Client: The target is a HicB-like antitoxin domain-containing protein from the Terrabacteria group, possibly just one domain of it, and the binder is a nanobody.

Target sequence: MKTNSQLKHQSLEYYLSLKYPMSIYPEEDGGYTVIIPDLPGCMSQGDNLEEAIENINEARELWIETVYCSGKKQIPLPSKLISIINS

Starting nanobody: QLQLVESGGGLVQPGGSLRLSCEASGSGSRIGTAAWYRQAPGKQRELVAWIDEDDDTGYADSVKGRFTISRDNAKNTVYLQMNSLRPEDTAIYYCAAFVLRGYIQSAHWGKGTPVTVSS

Predicted complex (target, then binder):
């Protein structure tokens, strides 16, 4: 019989569904850099905000999928959004 | 402009071999974690092989023992050596990687290179 600890070892789909906070940095040339601080090295850029968000979502999927399938480290859970909203 | 450019796909008979290449363009760029994905018609894209910044590698069970991912940092290129090819390996193969240039890292995906395994 599987335990609750096995249920906490989540599927790839679970991690892909998580909502991570993003840091958005407007650039002098009119473009944007977007970073996911909870996922070290997960960042991307775009010429406009819509493009930058699409690009960071692709970066997030690549980051999560490769880390998940490697099994070498755990995928960090998102930082609490309540503290961001209340500040 | 930074791009990932794939090459090496084509038509090959069952049991044959192909070597895919994925080169990051752009002066001063360096490939970090990289992966090969594939997508057959009507199927979801699947991760096939990956290599991290420490050159540790991993593979999907369906290709383990037949495919080898590697990289040459001097050429800024990632490879997928595909041996003992089967008809079920038929797909469009995509390279994906984090590419570092200066202090900025960004994810990039190639446009794909088709591989057909058939007699």
């Amino acid at each position: 019989m599987k335990t609750n600890s096995q249920l906490k070892h989540q599927s790839l789909e679970y991690y892909l569904s998580l909502k991570y906070p993003m840091s958005i940095y407007p650039e002098e040339d009119g473009g944007y850099t977007v970073i996911i601080p909870d996922l070290p090295g997960c960042m991307s850029q775009g010429d406009n905000l819509e493009e930058a968000i699409e690009n960071i979502n692709e970066a997030r999927e690549l980051w999560i999928e490769t880390v998940y399938c490697s099994g070498k480290k755990q995928i960090p859970l998102p930082s609490k959004l309540i503290s961001i909203i209340n500040s | 402009q930074l791009q990932l450019v794939e090459s090496g796909g084509g038509l090959v008979q069952p049991g044959g071999s192909l070597r895919l290449s994925c080169e990051a363009s752009g002066s001063g760029s360096r490939i970090g974690t990289a992966a090969w994905y594939r997508q057959a018609p009507g199927k979801q894209r699947e991760l096939v092989a990956w290599i991290d910044e420490d050159d540790d590698t991993g593979y999907a069970d369906s290709v383990k023992g037949r495919f080898t991912i590697s990289r040459d940092n001097a050429k800024n290129t990632v490879y997928l050596q595909m041996n003992s090819l089967r008809p079920e390996d038929t797909a469009i193969y995509y390279c994906a990687a984090f590419v570092l240039r200066g202090y900025i890292q960004s994810a990039h995906w190639g446009k794909g290179t088709p591989v057909t395994v058939s007699s």

Where on the target is the site?

Consultant: It spans a helical face from N55 to S70, the loop residue K72, and a loop and strand from G41 to S44. All structures and mutation effects here come from computational prediction, with nothing measured. Nanobody residues are numbered sequentially along the chain. Each trial is built on and compared with the baseline, meaning the best design so far.

Client: What do F98I and I104T do together in the nanobody's CDR3?

Consultant: Computed binding goes down sharply. In the baseline, F98 rests against A59, L62 and W63 of the target helix, while I104 lies on target M43 and Q45. The variant cannot be placed reliably. Both mutations remove hydrophobic surface, a plausible cause, but their shares cannot be separated.

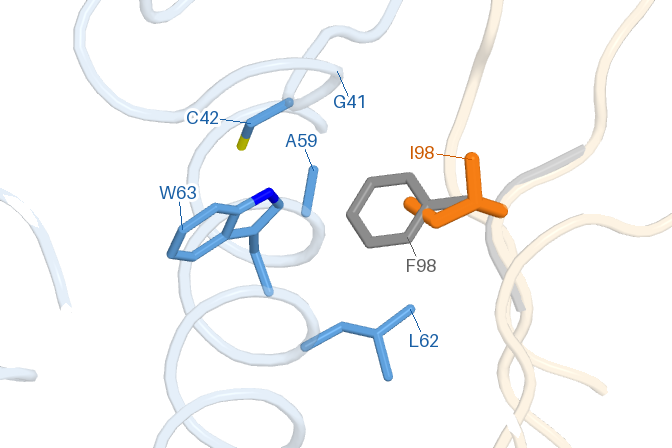
F98I, overlaid on the baseline pose, with the old side chain gray, the new one orange and target residues including A59, L62 and W63 blue. Throughout, dashed lines are the polar contacts of just the one model drawn; the discussion ignores those that don't recur across predictions.

Client: And A97F, in the same loop?

Consultant: That is a large predicted loss. A97 only grazes target L62, and with phenylalanine there the model finds no dependable arrangement. The ring may disturb the base of CDR3, though the contacts don't establish that.

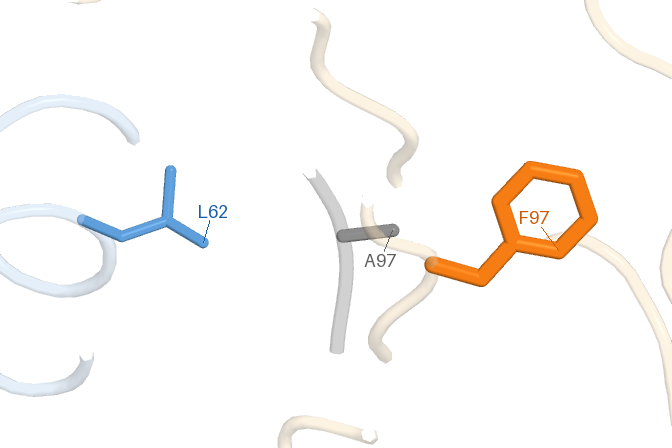
A97F beside target L62.

Client: How about A96G with F98Y?

Consultant: Predicted affinity decreases. Glycine keeps little of A96's contact with target L62. Y98 still meets target L62 and W63, adds C42, and hydrogen bonds to the backbone of A59. The lost methyl group or the cost of burying a hydroxyl could outweigh that new bond.

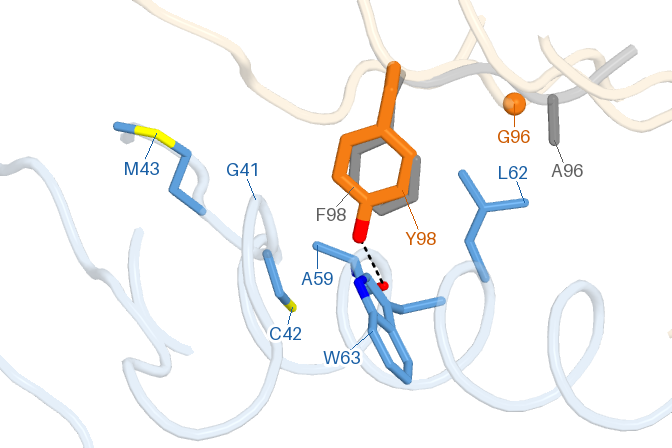
F98Y and A96G with target C42, A59, L62 and W63.

Client: What happens with D56T in CDR2?

Consultant: It is predicted to be strongly deleterious. D56 lies against target K72 and forms a salt bridge with it, and the threonine variant has no trustworthy pose. The short, neutral side chain may give up that attraction without supplying anything in return.

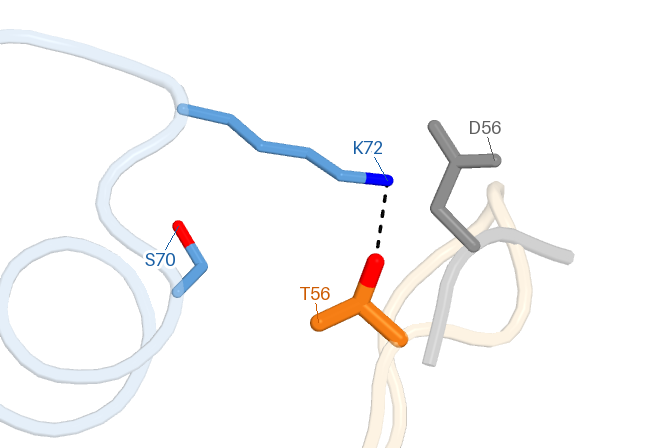
D56T near target S70 and K72.

Client: What about D52Y plus I104F?

Consultant: Computed binding falls a long way. Binder D52 also forms a salt bridge with target K72, and I104 covers target M43 and Q45. The pair removes a charge and adds bulky rings at both patches. Either could be responsible, and the model leaves the new contacts uncertain.

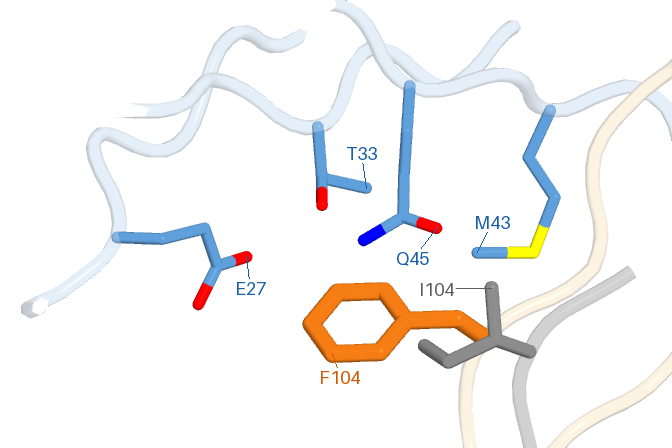
I104F among the target's E27, T33, M43 and Q45.

Client: And I104T combined with Q105W?

Consultant: Predicted affinity drops steeply. Binder Q105 hydrogen bonds to the backbone of target G41 and, like I104, touches target M43. No reliable complex emerges. Tryptophan may be unable to reproduce that bond's geometry, and threonine offers methionine less nonpolar surface, but neither mutation is isolated here.

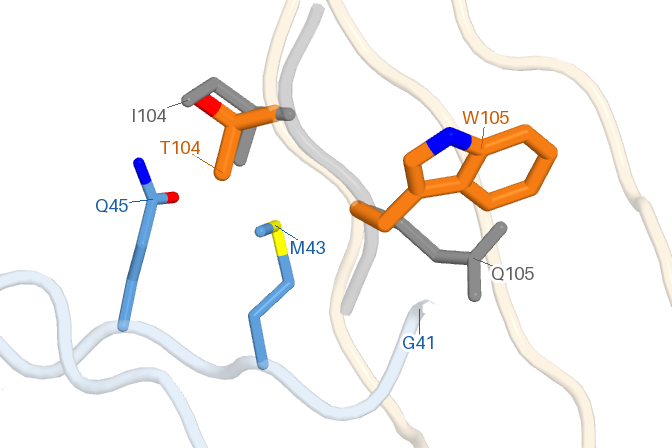
Q105W and I104T with target G41, M43 and Q45.

Client: How does D56Y fare alongside A97L?

Consultant: The pair gives a large predicted loss. It removes the charge that D56 presents to target K72 and enlarges A97, which only brushes target L62. The resulting pose is uncertain. Both positions have already shown losses with other substitutions, so either could contribute.

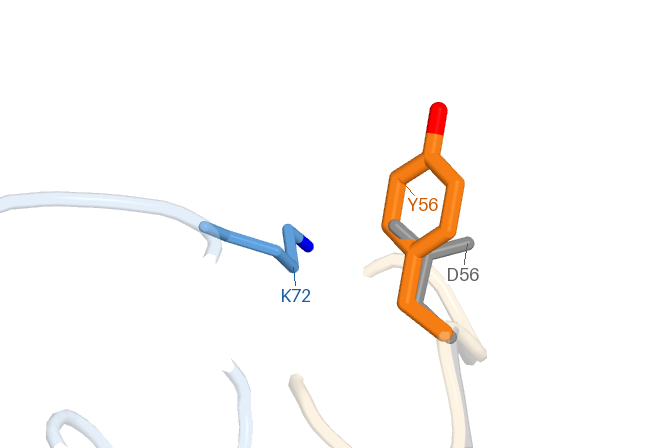
D56Y, superimposed on the baseline pose, next to target K72.

Client: What does F98L do by itself?

Consultant: Computed binding goes far down. F98 spans target A59, L62 and W63, and with leucine the nanobody has no clear placement. Since leucine is also hydrophobic, the inference is that this patch needs more, probably the reach and flat face of a ring.

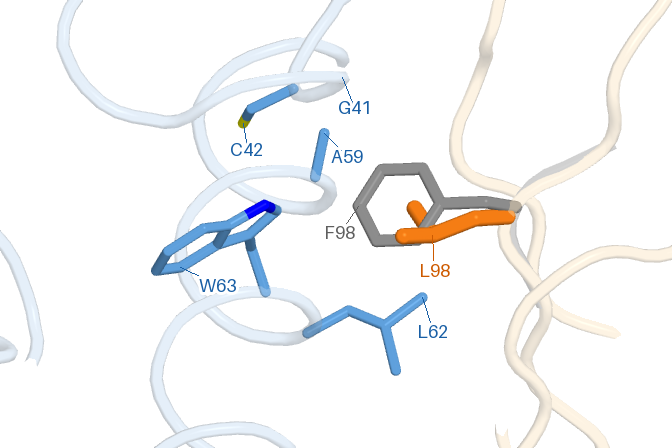
F98L, overlaid on the baseline pose, with target A59, L62 and W63.

Client: And if F98L comes with Q105F?

Consultant: That too is predicted to be strongly deleterious. Besides losing the ring against the target helix, the binder loses the amide that bonds to target G41. Phenylalanine at 105 brings no evident rescue, and where it would sit is unresolved.

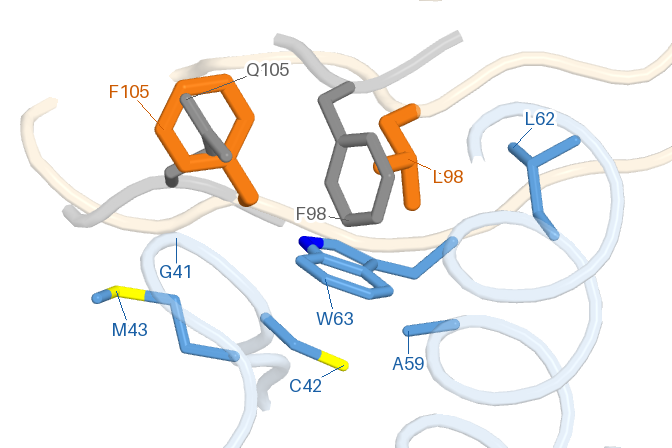
F98L and Q105F with target G41, M43, A59, L62 and W63.

Client: What about F98M?

Consultant: Predicted affinity decreases, though less than with leucine. Methionine is longer and more flexible, so it might better approximate the ring's coverage of target A59, L62 and W63. That remains a guess, because the modelled complex is unreliable.

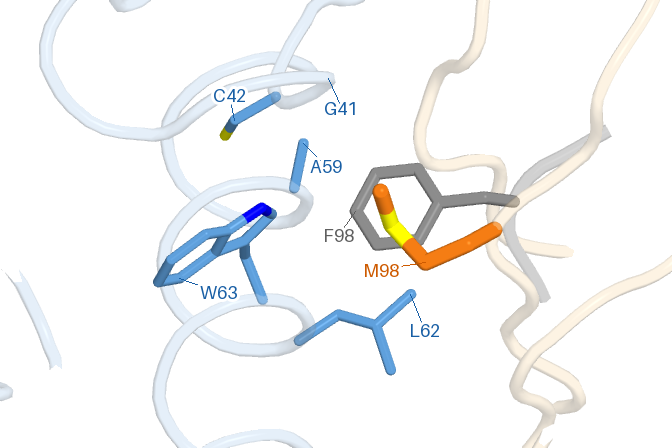
F98M facing target A59, L62 and W63.

Client: What does T33S do in the nanobody's CDR1?

Consultant: It produces a large predicted loss. Binder T33 sits against target T66, and the serine variant has no well-defined pose. Serine keeps the hydroxyl but lacks the methyl group, which suggests that this small piece of packing matters.

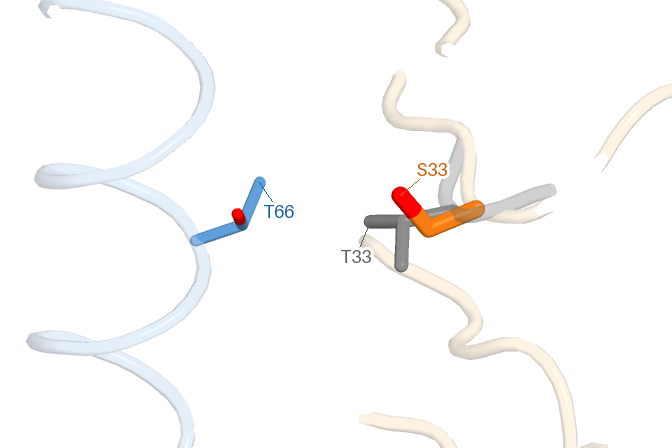
Binder T33S, placed on the baseline pose, beside target T66.

Client: And A107I in CDR3?

Consultant: Computed binding goes down. A107 touches target A59, while isoleucine's contacts cannot be read with confidence. Its branching close to the backbone may fit poorly between the target's helix and strand.

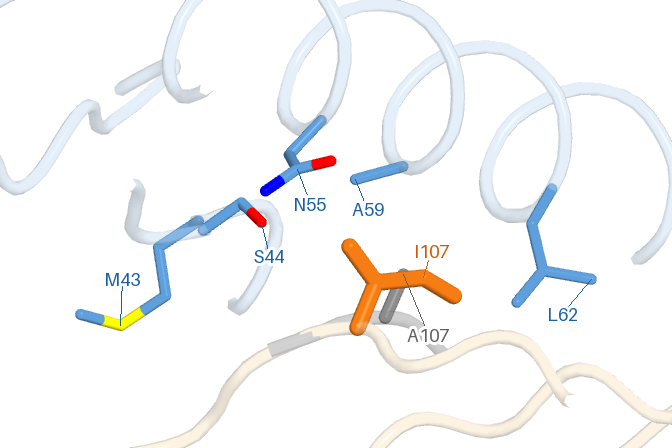
A107I with target M43, S44, N55, A59 and L62.

Client: How do Q105H and S106T fare together?

Consultant: Predicted affinity decreases greatly. In the baseline, Q105 bonds to the backbone of target G41, and S106 only skims target M43 and S44. The variant's placement is doubtful. Histidine might miss that bond, or threonine might alter the loop's shape.

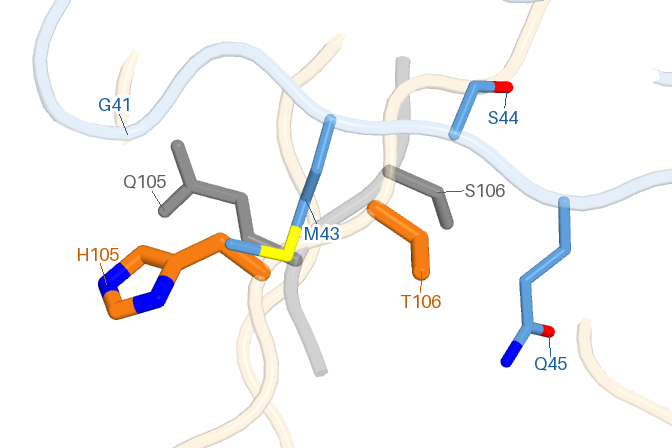
Q105H and S106T along target G41, M43, S44 and Q45.

Client: What about A107F?

Consultant: That is a large predicted gain, and the variant becomes the baseline. Where alanine touches only target A59, F107 lies against E58, A59 and L62. Its backbone also hydrogen bonds to the backbone of target M43 and to S44. The ring appears to fill space along the helix while seating CDR3 against the strand.

Contacts shift elsewhere too. Binder A35 now meets target L62, while framework Y37 loses its contacts with target L62 and E65, including the hydrogen bond to E65.

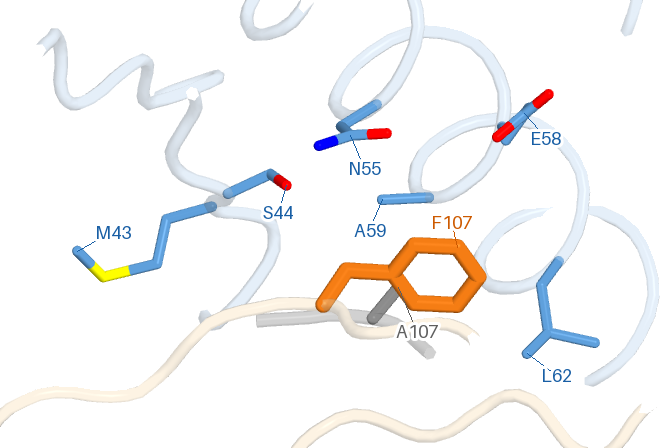
A107F with target M43, S44, E58, A59 and L62.

Client: With F107 in place, what do D56M and Y103G do?

Consultant: Computed binding goes up, and both mutations join the baseline. Position 56 trades its salt bridge with target K72 for packing against target S70, which methionine's long, flexible chain may suit. Position 103 has no consistent target contact before or after, although glycine could change how CDR3 bends. The gain belongs to the pair, since neither is tried alone.

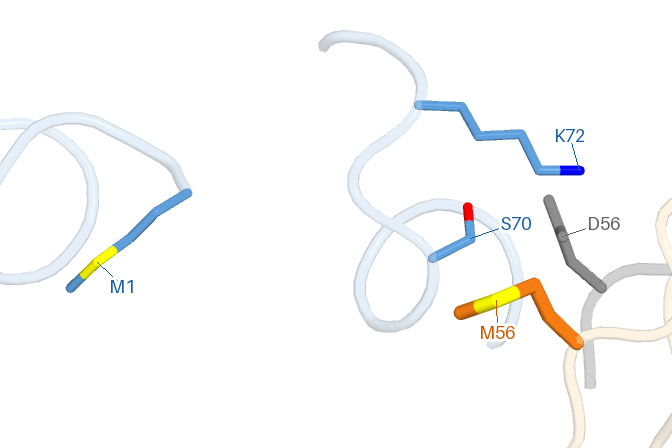
D56M near target S70 and K72.

Client: What happens with W50Q in CDR2?

Consultant: It is predicted to be strongly deleterious. In this baseline, W50 covers target T66 and C69. Glutamine keeps T66 and reaches L62, but loses C69. A narrow polar side chain is probably a poor replacement for the broad indole on this end of the helix.

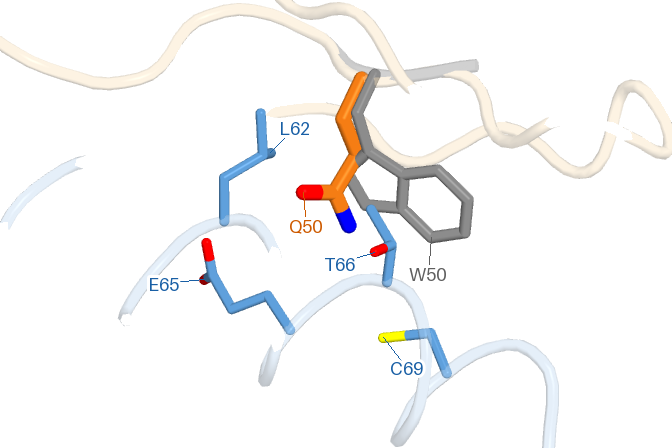
W50Q with target L62, E65, T66 and C69.

Client: And I104V?

Consultant: It is predicted to be neutral, so the baseline keeps I104. Both side chains rest on target M43, suggesting that isoleucine's extra carbon adds little to that hydrophobic contact.

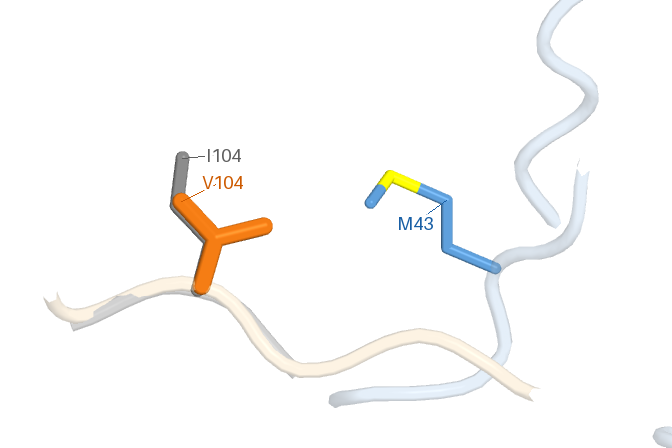
I104V against target M43.

Client: What does F107N do?

Consultant: Predicted affinity falls sharply. In the baseline, F107 contacts target E58 and A59, and its backbone bonds to target M43 and S44. Asparagine has the same backbone atoms, yet yields no convincing pose, so the ring's packing may be what holds those bonds in place.

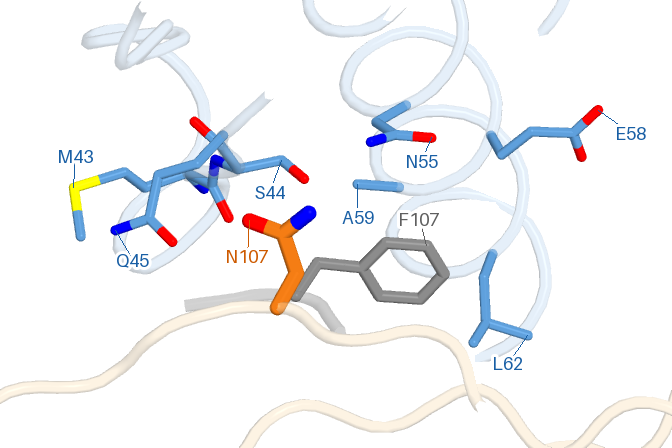
F107N, overlaid on the baseline pose, with target M43, S44, E58 and A59.

Client: Which design ranks best overall?

Consultant: The one carrying A107F, D56M and Y103G. Its computed binding is far above the starting design's, and its interface is modelled with confidence.

Final sequence: QLQLVESGGGLVQPGGSLRLSCEASGSGSRIGTAAWYRQAPGKQRELVAWIDEDDMTGYADSVKGRFTISRDNAKNTVYLQMNSLRPEDTAIYYCAAFVLRGGIQSFHWGKGTPVTVSS

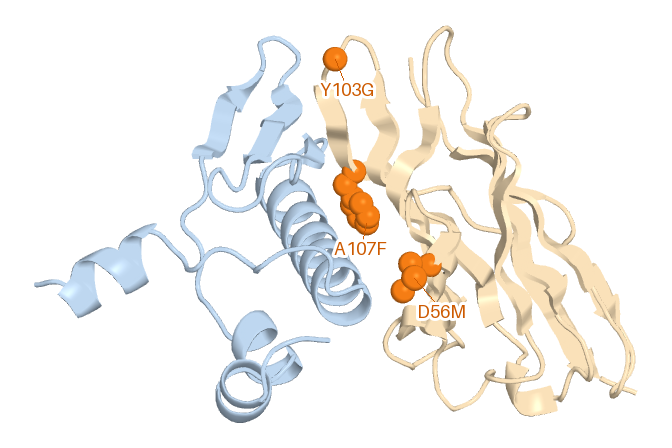
The whole final complex, with the target pale blue, the binder pale orange and the side chains changed by D56M, Y103G and A107F as orange spheres.

Client: So what does this target want from a binder?

Consultant: The predictions favor aromatic side chains along its helix: binder F107 against target E58 and A59, F98 against A59, L62 and W63, and W50 against T66 and C69. Smaller binder residues fill in around them, with T33 on target L62 and T66, and A35 on L62. Framework W109 touches target E58 and hydrogen bonds to N55.

Along the target's strand and adjoining loop, they favor hydrogen bonds, from the Q105 amide to the G41 backbone and from the F107 backbone to M43 and S44. Target M43 is also covered by binder S106 and by position 104, where isoleucine and valine serve about equally. Target K72 still has an acidic partner in the final design, binder D54, while methionine at 56 is supported only together with glycine at 103.

The predictions argue against replacing the ring at 98 with leucine or methionine, putting isoleucine or asparagine at 107, or using glutamine at 50, serine at 33, threonine at 56 or a bulky residue at 97. Replacing Q105 also looks unfavorable, though that evidence comes only from paired mutations.